Client: The target is a bacterial CoA-binding domain-containing protein: MSFQNPSDTEIRDLLLRVKNIAVVGLSPHPDRPSFGVSRVMQQAGYRIIPVRPGVTEVLNEKAWPDLSSVPDAIDLVDVFRKAEDVDAVVDEAIALKLPAIWIQLGIVNEAAAERARAAGMVVVMDKCLKVEWRRLMKY

The starting minibinder is: QFRSLRELYPYLYEAFRKAYQELVRQNPEYFEQLEQQQQDDDDEEYYSPYADAVYAFEDLLEALLQ

Predicted complex (target, then binder):
């Protein structure tokens, strides 16, 4: 029983409605993919909310240590963490009743993804948010 | 039939991604060791040789489309 990503139509619909993206594992180092992807999405008009312990600010946005500490509405959880850490992020997102989670390229945890989907979240896994946005929204 | 680099972009990206993914699949011990070397520096940083390579290639494609 393997996880399947949503269709292009479903992903496009998600990207049209999302405003606030909480980026779990957003690196403050500009050379890291999490920084570069988030910068492009911010420039595209999405609000980026950095979520990472031990960091105070990234991309001119205040950073928060965990999802539960974020005071703003979260439309999408964007995950740049190793596969084994995805379970905890999914569990927190489910407890907070968040609507969607995006597990970035190269990160695969099918059980966690299916748990999030079964809880009613829209789940995208093993895709780059920037690439899908460019493909489905800009081109 | 392609008319420009912009029309080729999704195909070039996907071709590179698939080829690199196959390289990783064929050489699991090499890439596991590479990943482990990267991960020991910071528990909050995630490094993936596969994803990092694909992200770098995509950045190059984006620069060429500029």
């Amino acid at each position: 029983m393997s996880f399947q990503n949503p269709s292009d139509t479903e992903i496009r619909d998600l990207l049209l409605r999302v405003k606030n993206i909480a980026v779990v594992g957003l690196s403050p180092h500009p050379d890291r993919p999490s920084f570069g992807v988030s910068r492009v999405m911010q420039q595209a008009g999405y609000r980026i909310i950095p979520v990472r312990p031990g960091v105070t600010e990234v991309l001119n946005e205040k950073a928060w240590p965990d999802l539960s500490s974020v005071p703003d509405a979260i439309d999408l959880v964007d995950v740049f963490r190793k596969a084994e850490d995805v379970d905890a992020v999914v569990d927190e997102a489910i407890a907070l009743k968040l609507p969607a989670i995006w597990i970035q390229l190269g990160i695969v945890n099918e059980a966690a993804a299916e748990r999030a989907r079964a809880a009613g979240m829209v789940v995208v896994m093993d895709k780059c948010l920037k690439v899908e946005w460019r493909r489905l929204m800009k081109y | 039939q392609f008319r420009s680099l912009r029309e080729l972009y999704p195909y070039l990206y996907e071709a590179f991604r698939k080829a690199y993914q196959e390289l990783v699949r064929q050489n699991p011990e090499y890439f596991e060791q590479l990943e482990q070397q990267q991960q020991d520096d910071d528990d909050e940083e995630y490094y993936s040789p596969y994803a990092d390579a694909v992200y770098a290639f995509e950045d190059l494609l984006e620069a060429l489309l500029q």

All structures and outcomes here come from computation, not measurement.

The first step makes Q21→I, E45→D, Y50→L and D52→Q. On the target, E45 contacts S27, R32 and R52, Y50 rests on L105 and G106, and D52 pairs with R32; Q21 has no steady partner. True or false: these mutations cost predicted binding.

Consultant: True, much predicted binding is lost. D45 still pairs with target R32 and reaches S34, but L50 and Q52 lose contact and the binder shifts. Losing the aromatic ring and that salt bridge may both contribute.

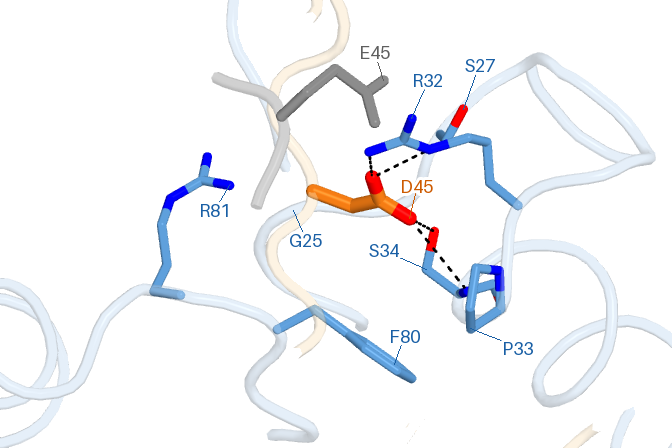
E45→D near target S27, R32 and S34, with the old side chain gray, the new one orange and target residues blue. These views use one predicted model apiece and draw its polar contacts as dashes; only those that persist from model to model count as bonds in the text.

Client: Should R6→F with Q21→H be avoided? R6 lies against target Y139.

Consultant: Yes, predicted binding drops sharply. The binder has no reliable placement, so contacts cannot explain why.

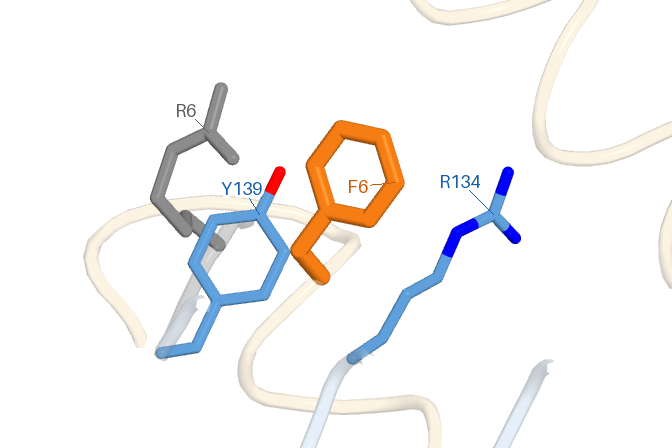
R6→F near target R134 and Y139.

Client: Would R6→D with Y55→F change predicted binding? Y55 nestles among target P33, V37, L105 and C128 and hydrogen-bonds to Q104.

Consultant: Yes, it is predicted to be far weaker. The placement is again uncertain, and neither mutation can be singled out.

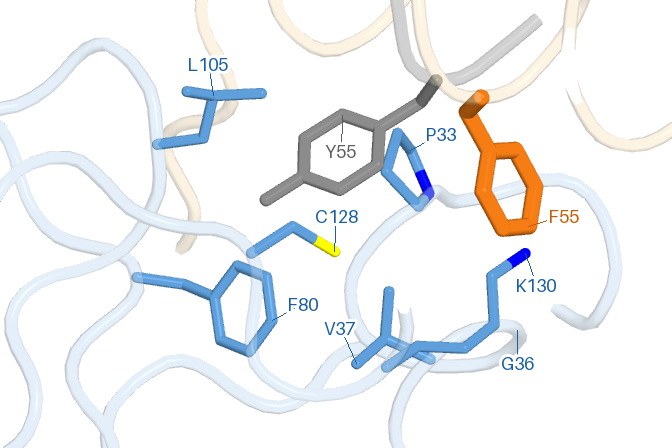
Y55→F among target P33, V37, L105 and C128.

Client: Do R6→Y, Y9→V, E44→Q and Y47→R strengthen predicted binding? On the target, R6 and Y9 touch Y139, Y9 also meets R134, E44 pairs with R81, and Y47 leans on R32.

Consultant: No, predicted binding weakens. Y6 and V9 find packing around target R135, but Q44 gives up the salt bridge and R47 puts positive charge beside target R32, where repulsion is plausible.

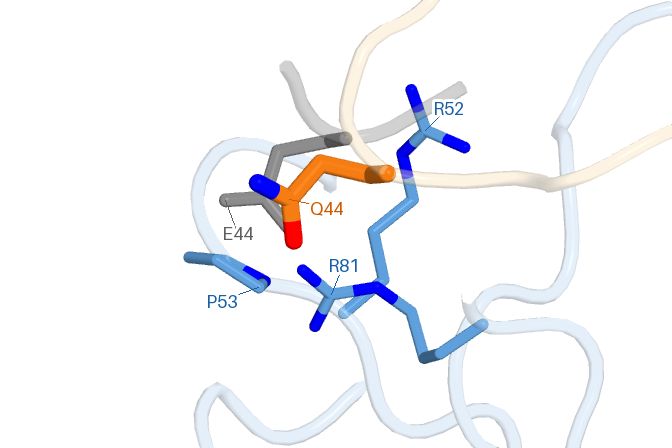
E44→Q near target R52, P53 and R81.

Client: With Y55→I and E62→D, would the modelled grip loosen? Y55 occupies the patch around target V37, and E62 pairs with target K130 and R134.

Consultant: No, the modelled grip tightens, making this the current lead. I55 touches target C128, while D62 pairs with R134 and K138 and hydrogen-bonds to Y139. Shorter side chains may seat this helix better, though the credit cannot be divided.

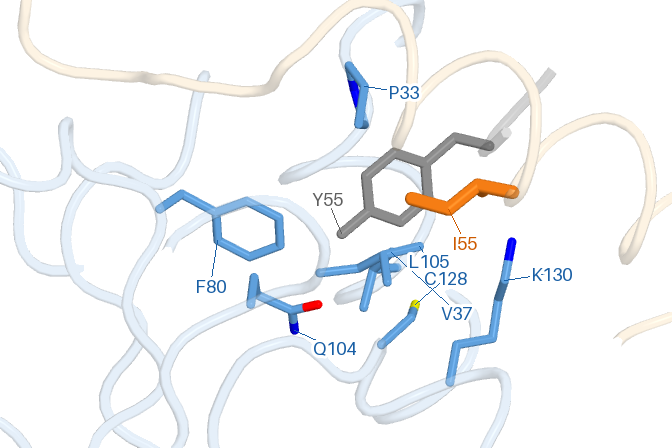
Y55→I among target P33, V37, L105 and C128.

Client: Do P10→F and E58→L gain or lose predicted affinity? P10 grazes target R135; E58 lies on target V131 and pairs with R134.

Consultant: They lose a great deal of predicted affinity. F10 spreads over target V131, R134 and R135, but L58 cannot form the salt bridge. Added packing apparently does not replace the charge, or the bulky ring may itself disturb the fit.

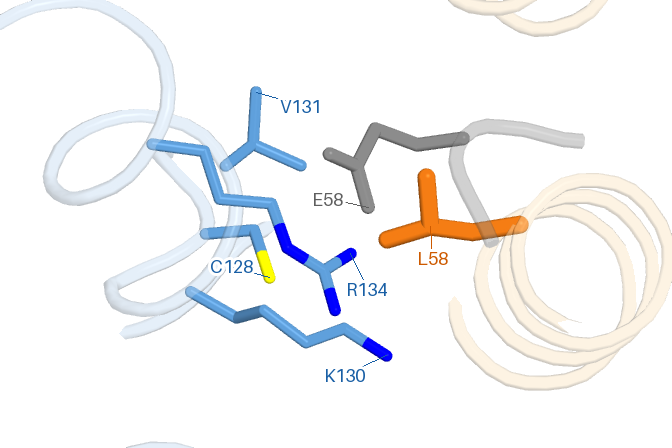
E58→L near target K130, V131 and R134.

Client: True or false: Q38→N, D43→H, D52→R and E58→L cost predicted binding. On the target, Q38 makes a backbone hydrogen bond with R32, D43 pairs with K82, D52 brushes P33, and E58 pairs with R134.

Consultant: True, and the predicted loss is large. N38 keeps its bond, H43 loses contact, and R52 approaches the like-charged target R32. L58 again lacks the salt bridge, making it a recurring suspect.

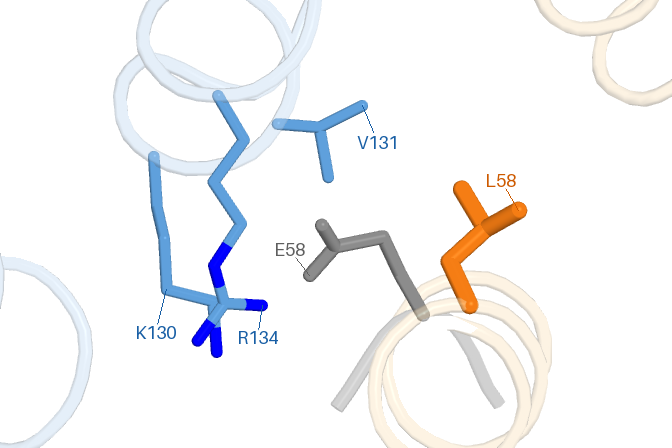
E58→L beside target V131 and R134.

Client: Should Q39→N, D43→E, I55→L and L64→F be avoided? Q39 skims target R32 and K82, D43 pairs with K82, I55 touches C128, and L64 has no steady partner.

Consultant: Not necessarily; they are predicted to be neutral, and the current lead stays. L55 meets target L105 and C128, E43 makes a backbone hydrogen bond with R81, and N39 and F64 make no lasting contact. Either branched hydrocarbon seems to suit position 55.

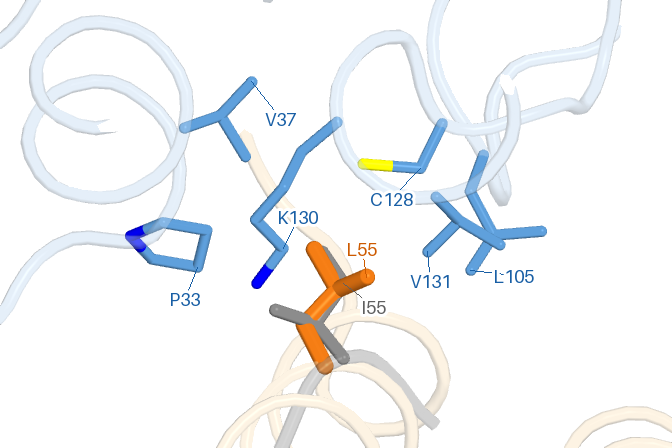
I55→L near target L105 and C128.

Client: Would E45→M with V54→I alter predicted binding? E45 pairs with target R32 and hydrogen-bonds to S34; V54 sits on target L105.

Consultant: Yes, it is predicted to be much weaker. I54 keeps its contact, but M45 merely rests against target R32. The likely cost is the carboxylate, which served both the arginine and the serine.

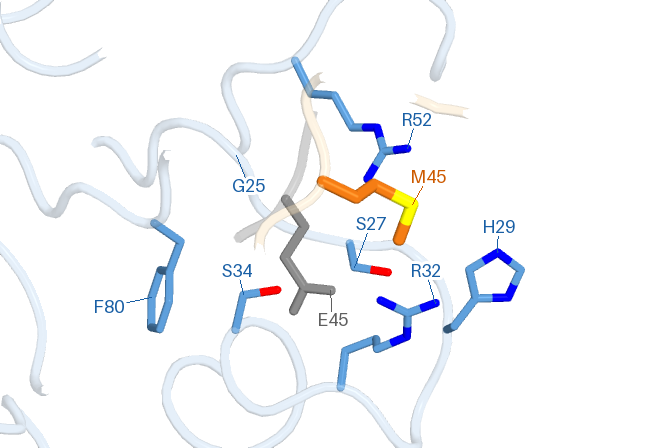
E45→M near target S27, R32 and S34.

Client: Do E58→Q and D59→N strengthen predicted binding? Both acids pair with target R134, and D59 also with K130.

Consultant: No, predicted binding weakens greatly. Q58 retains packing on target V131 and N59 hydrogen-bonds to K130, but the salt bridges vanish. These amides nearly preserve shape, so charge is probably what matters.

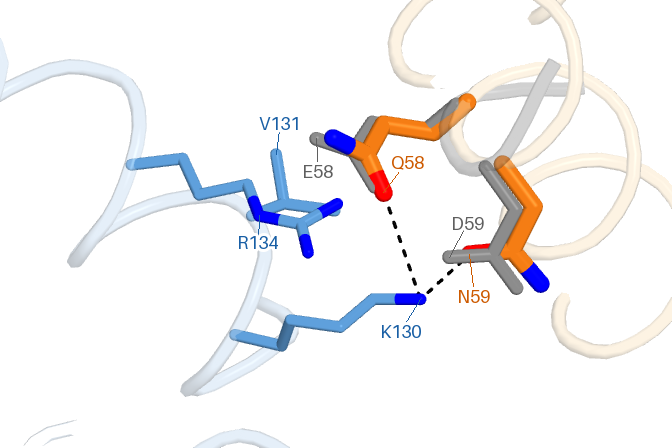
E58→Q and D59→N near target K130, V131 and R134.

Client: With E58→D and D62→E, would the modelled grip loosen? Both pair with target R134, and D62 also holds K138 and Y139.

Consultant: Yes, the modelled grip loosens considerably. Both acids keep their salt bridges, while binder Y9 leaves target R135 and binder Q66 releases Y139. Side-chain length may matter, but the contacts explain little of so large a drop.

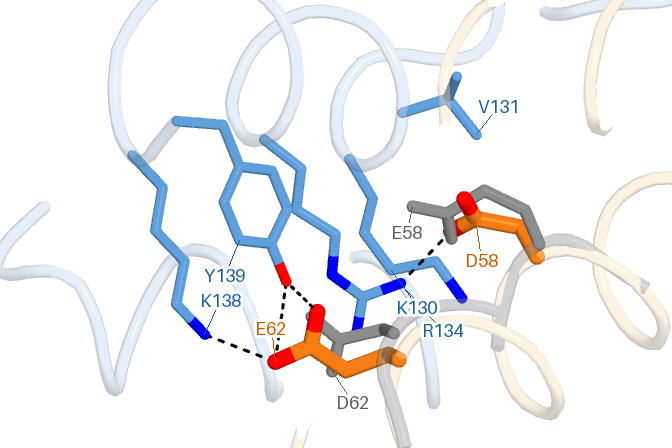
E58→D and D62→E near target R134, K138 and Y139.

Client: Does Y47→Q with E58→D gain or lose predicted affinity? Y47 lies on target P33, and E58 on V131 and R134.

Consultant: Neither is predicted, so the current lead stays. Q47 adds a hydrogen bond to target R32, and D58 retains its salt bridge. That points toward D62→E as the previous step's problem, unless Q47 is compensating here.

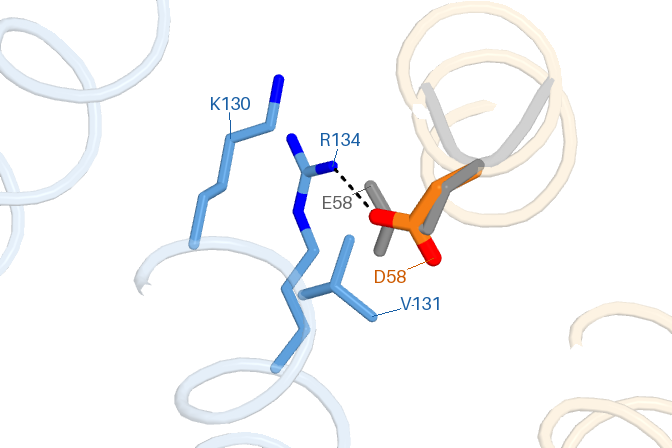
E58→D near target K130, V131 and R134.

Client: True or false: L5→K, Q39→N, E44→G and Y47→V cost predicted binding. L5 has no steady partner. On the target, Q39 skims R32 and K82, E44 touches R52 and P53 and pairs with R81, and Y47 touches P33.

Consultant: False; predicted binding improves, and this becomes the current lead. G44 makes a backbone hydrogen bond with target R81, V47 touches P33 and F80, and K5 and N39 contact little or nothing. Smaller residues may let the loop settle, though no mutation is isolated.

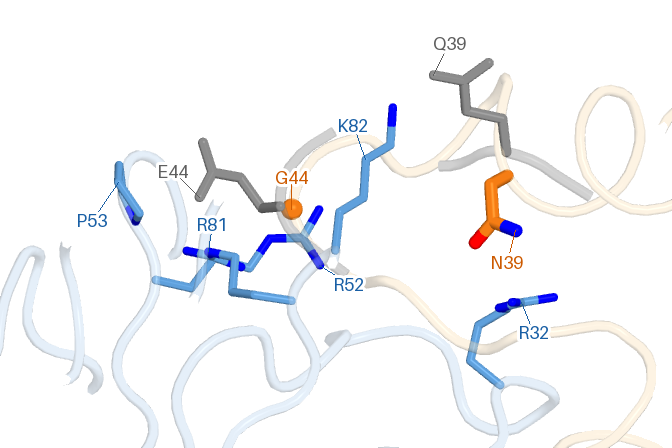
E44→G and Q39→N near target R32, R52, R81 and K82.

Client: Should Y50→F with L60→M be avoided? Y50 covers target L105 and G106; L60 has no steady partner.

Consultant: Yes, predicted binding falls steeply. F50 keeps target L105 but loses G106, and M60 remains out of contact. Hydrogen bonds to target K138 and Y139 also disappear. Tyrosine's hydroxyl may help seat the helix.

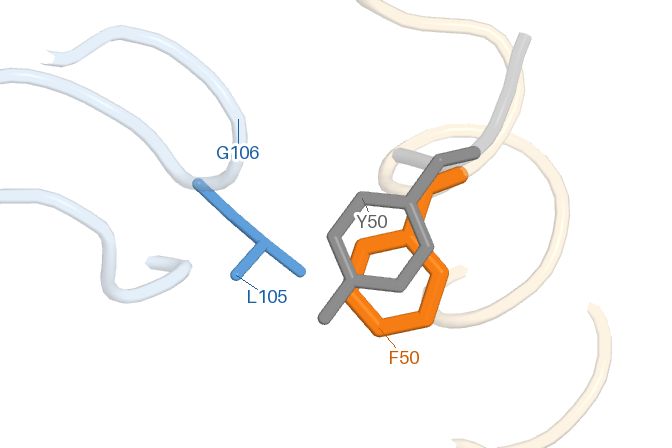
Y50→F near target L105 and G106.

Client: Would D43→P with Y50→F change predicted binding? D43 now lacks a steady partner, and Y50 covers the same two target residues.

Consultant: Yes, it is predicted to be weaker. P43 makes no lasting contact, and F50 again loses target G106. Two declines with different companions strengthen the case for tyrosine.

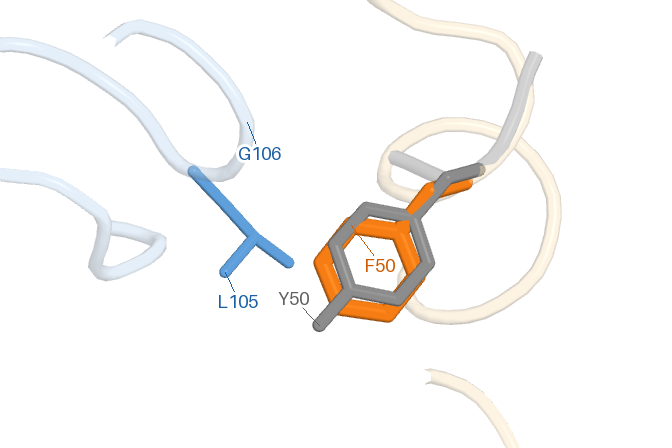
Y50→F beside target L105 and G106.

Client: Do R6→A and D52→R strengthen predicted binding? R6 touches target Y139 and hydrogen-bonds to the K138 backbone; D52 touches target P33.

Consultant: No, predicted binding matches the current lead, which stays. A6 still touches target Y139, and R52 touches P33 despite nearby R32. Neither original charge seems essential in this design.

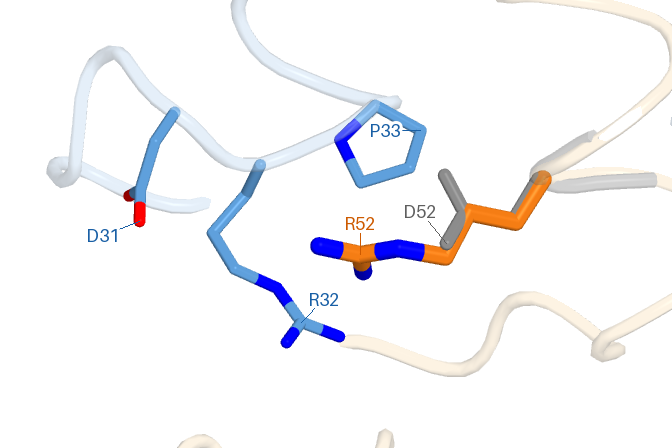
D52→R near target D31, R32 and P33.

Client: With N39→I, D42→Q, E45→F and D59→Q, would the modelled grip loosen? On the target, N39 brushes R32, D42 holds S27 and R52, E45 holds R32 and S34, and D59 pairs with K130 and R134.

Consultant: Yes, the modelled grip loosens drastically, and no dependable placement emerges. Removing three acids that faced positive charges is a plausible cause.

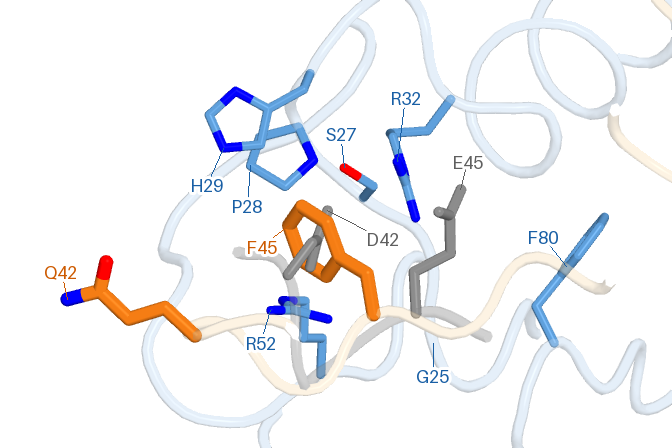
E45→F and D42→Q near target S27, R32 and R52.

Client: Which design is best overall, and what does this target want?

Consultant: The design carrying L5→K, Q39→N, E44→G, Y47→V, Y55→I and E62→D is predicted to bind far better than the start: QFRSKRELYPYLYEAFRKAYQELVRQNPEYFEQLEQQQNDDDDGEYVSPYADAVIAFEDLLDALLQ

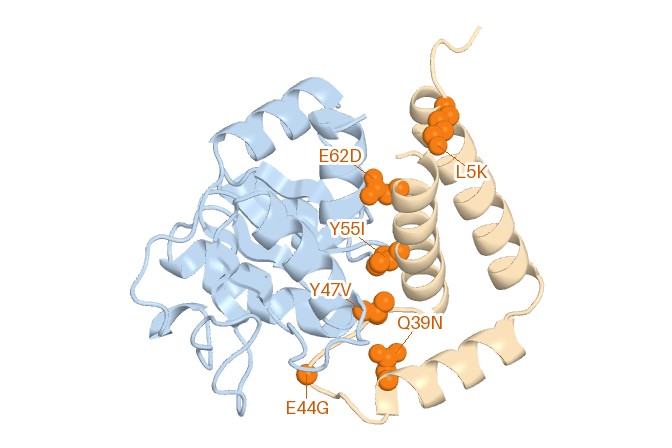
The final complex, with the target pale blue, the binder pale orange and side chains that differ from the start as orange spheres.

Consultant: The predictions favor acids facing two positive regions. Binder loop residues D42 and E45 meet target R52 and R32, while E58, D59 and D62 on the third helix meet target K130, R134 and K138. Aspartate seems preferable at 62, and either acid can serve at 58.

Between those regions, they favor tyrosine at 50 over target L105 and G106, and isoleucine or leucine at 55 near target C128. Small residues at 44 and 47 suit the loop, where binder Y46 lies against target R81, K82 and I107. On the first helix, Y9 and Y13 cover target R135, Y139 and V131. Positions 6 and 52 tolerate some change.

Although mutations always came in groups, the predictions argue against removing the charge at 45, 58 or 59, lengthening D62, or replacing Y50, even with phenylalanine.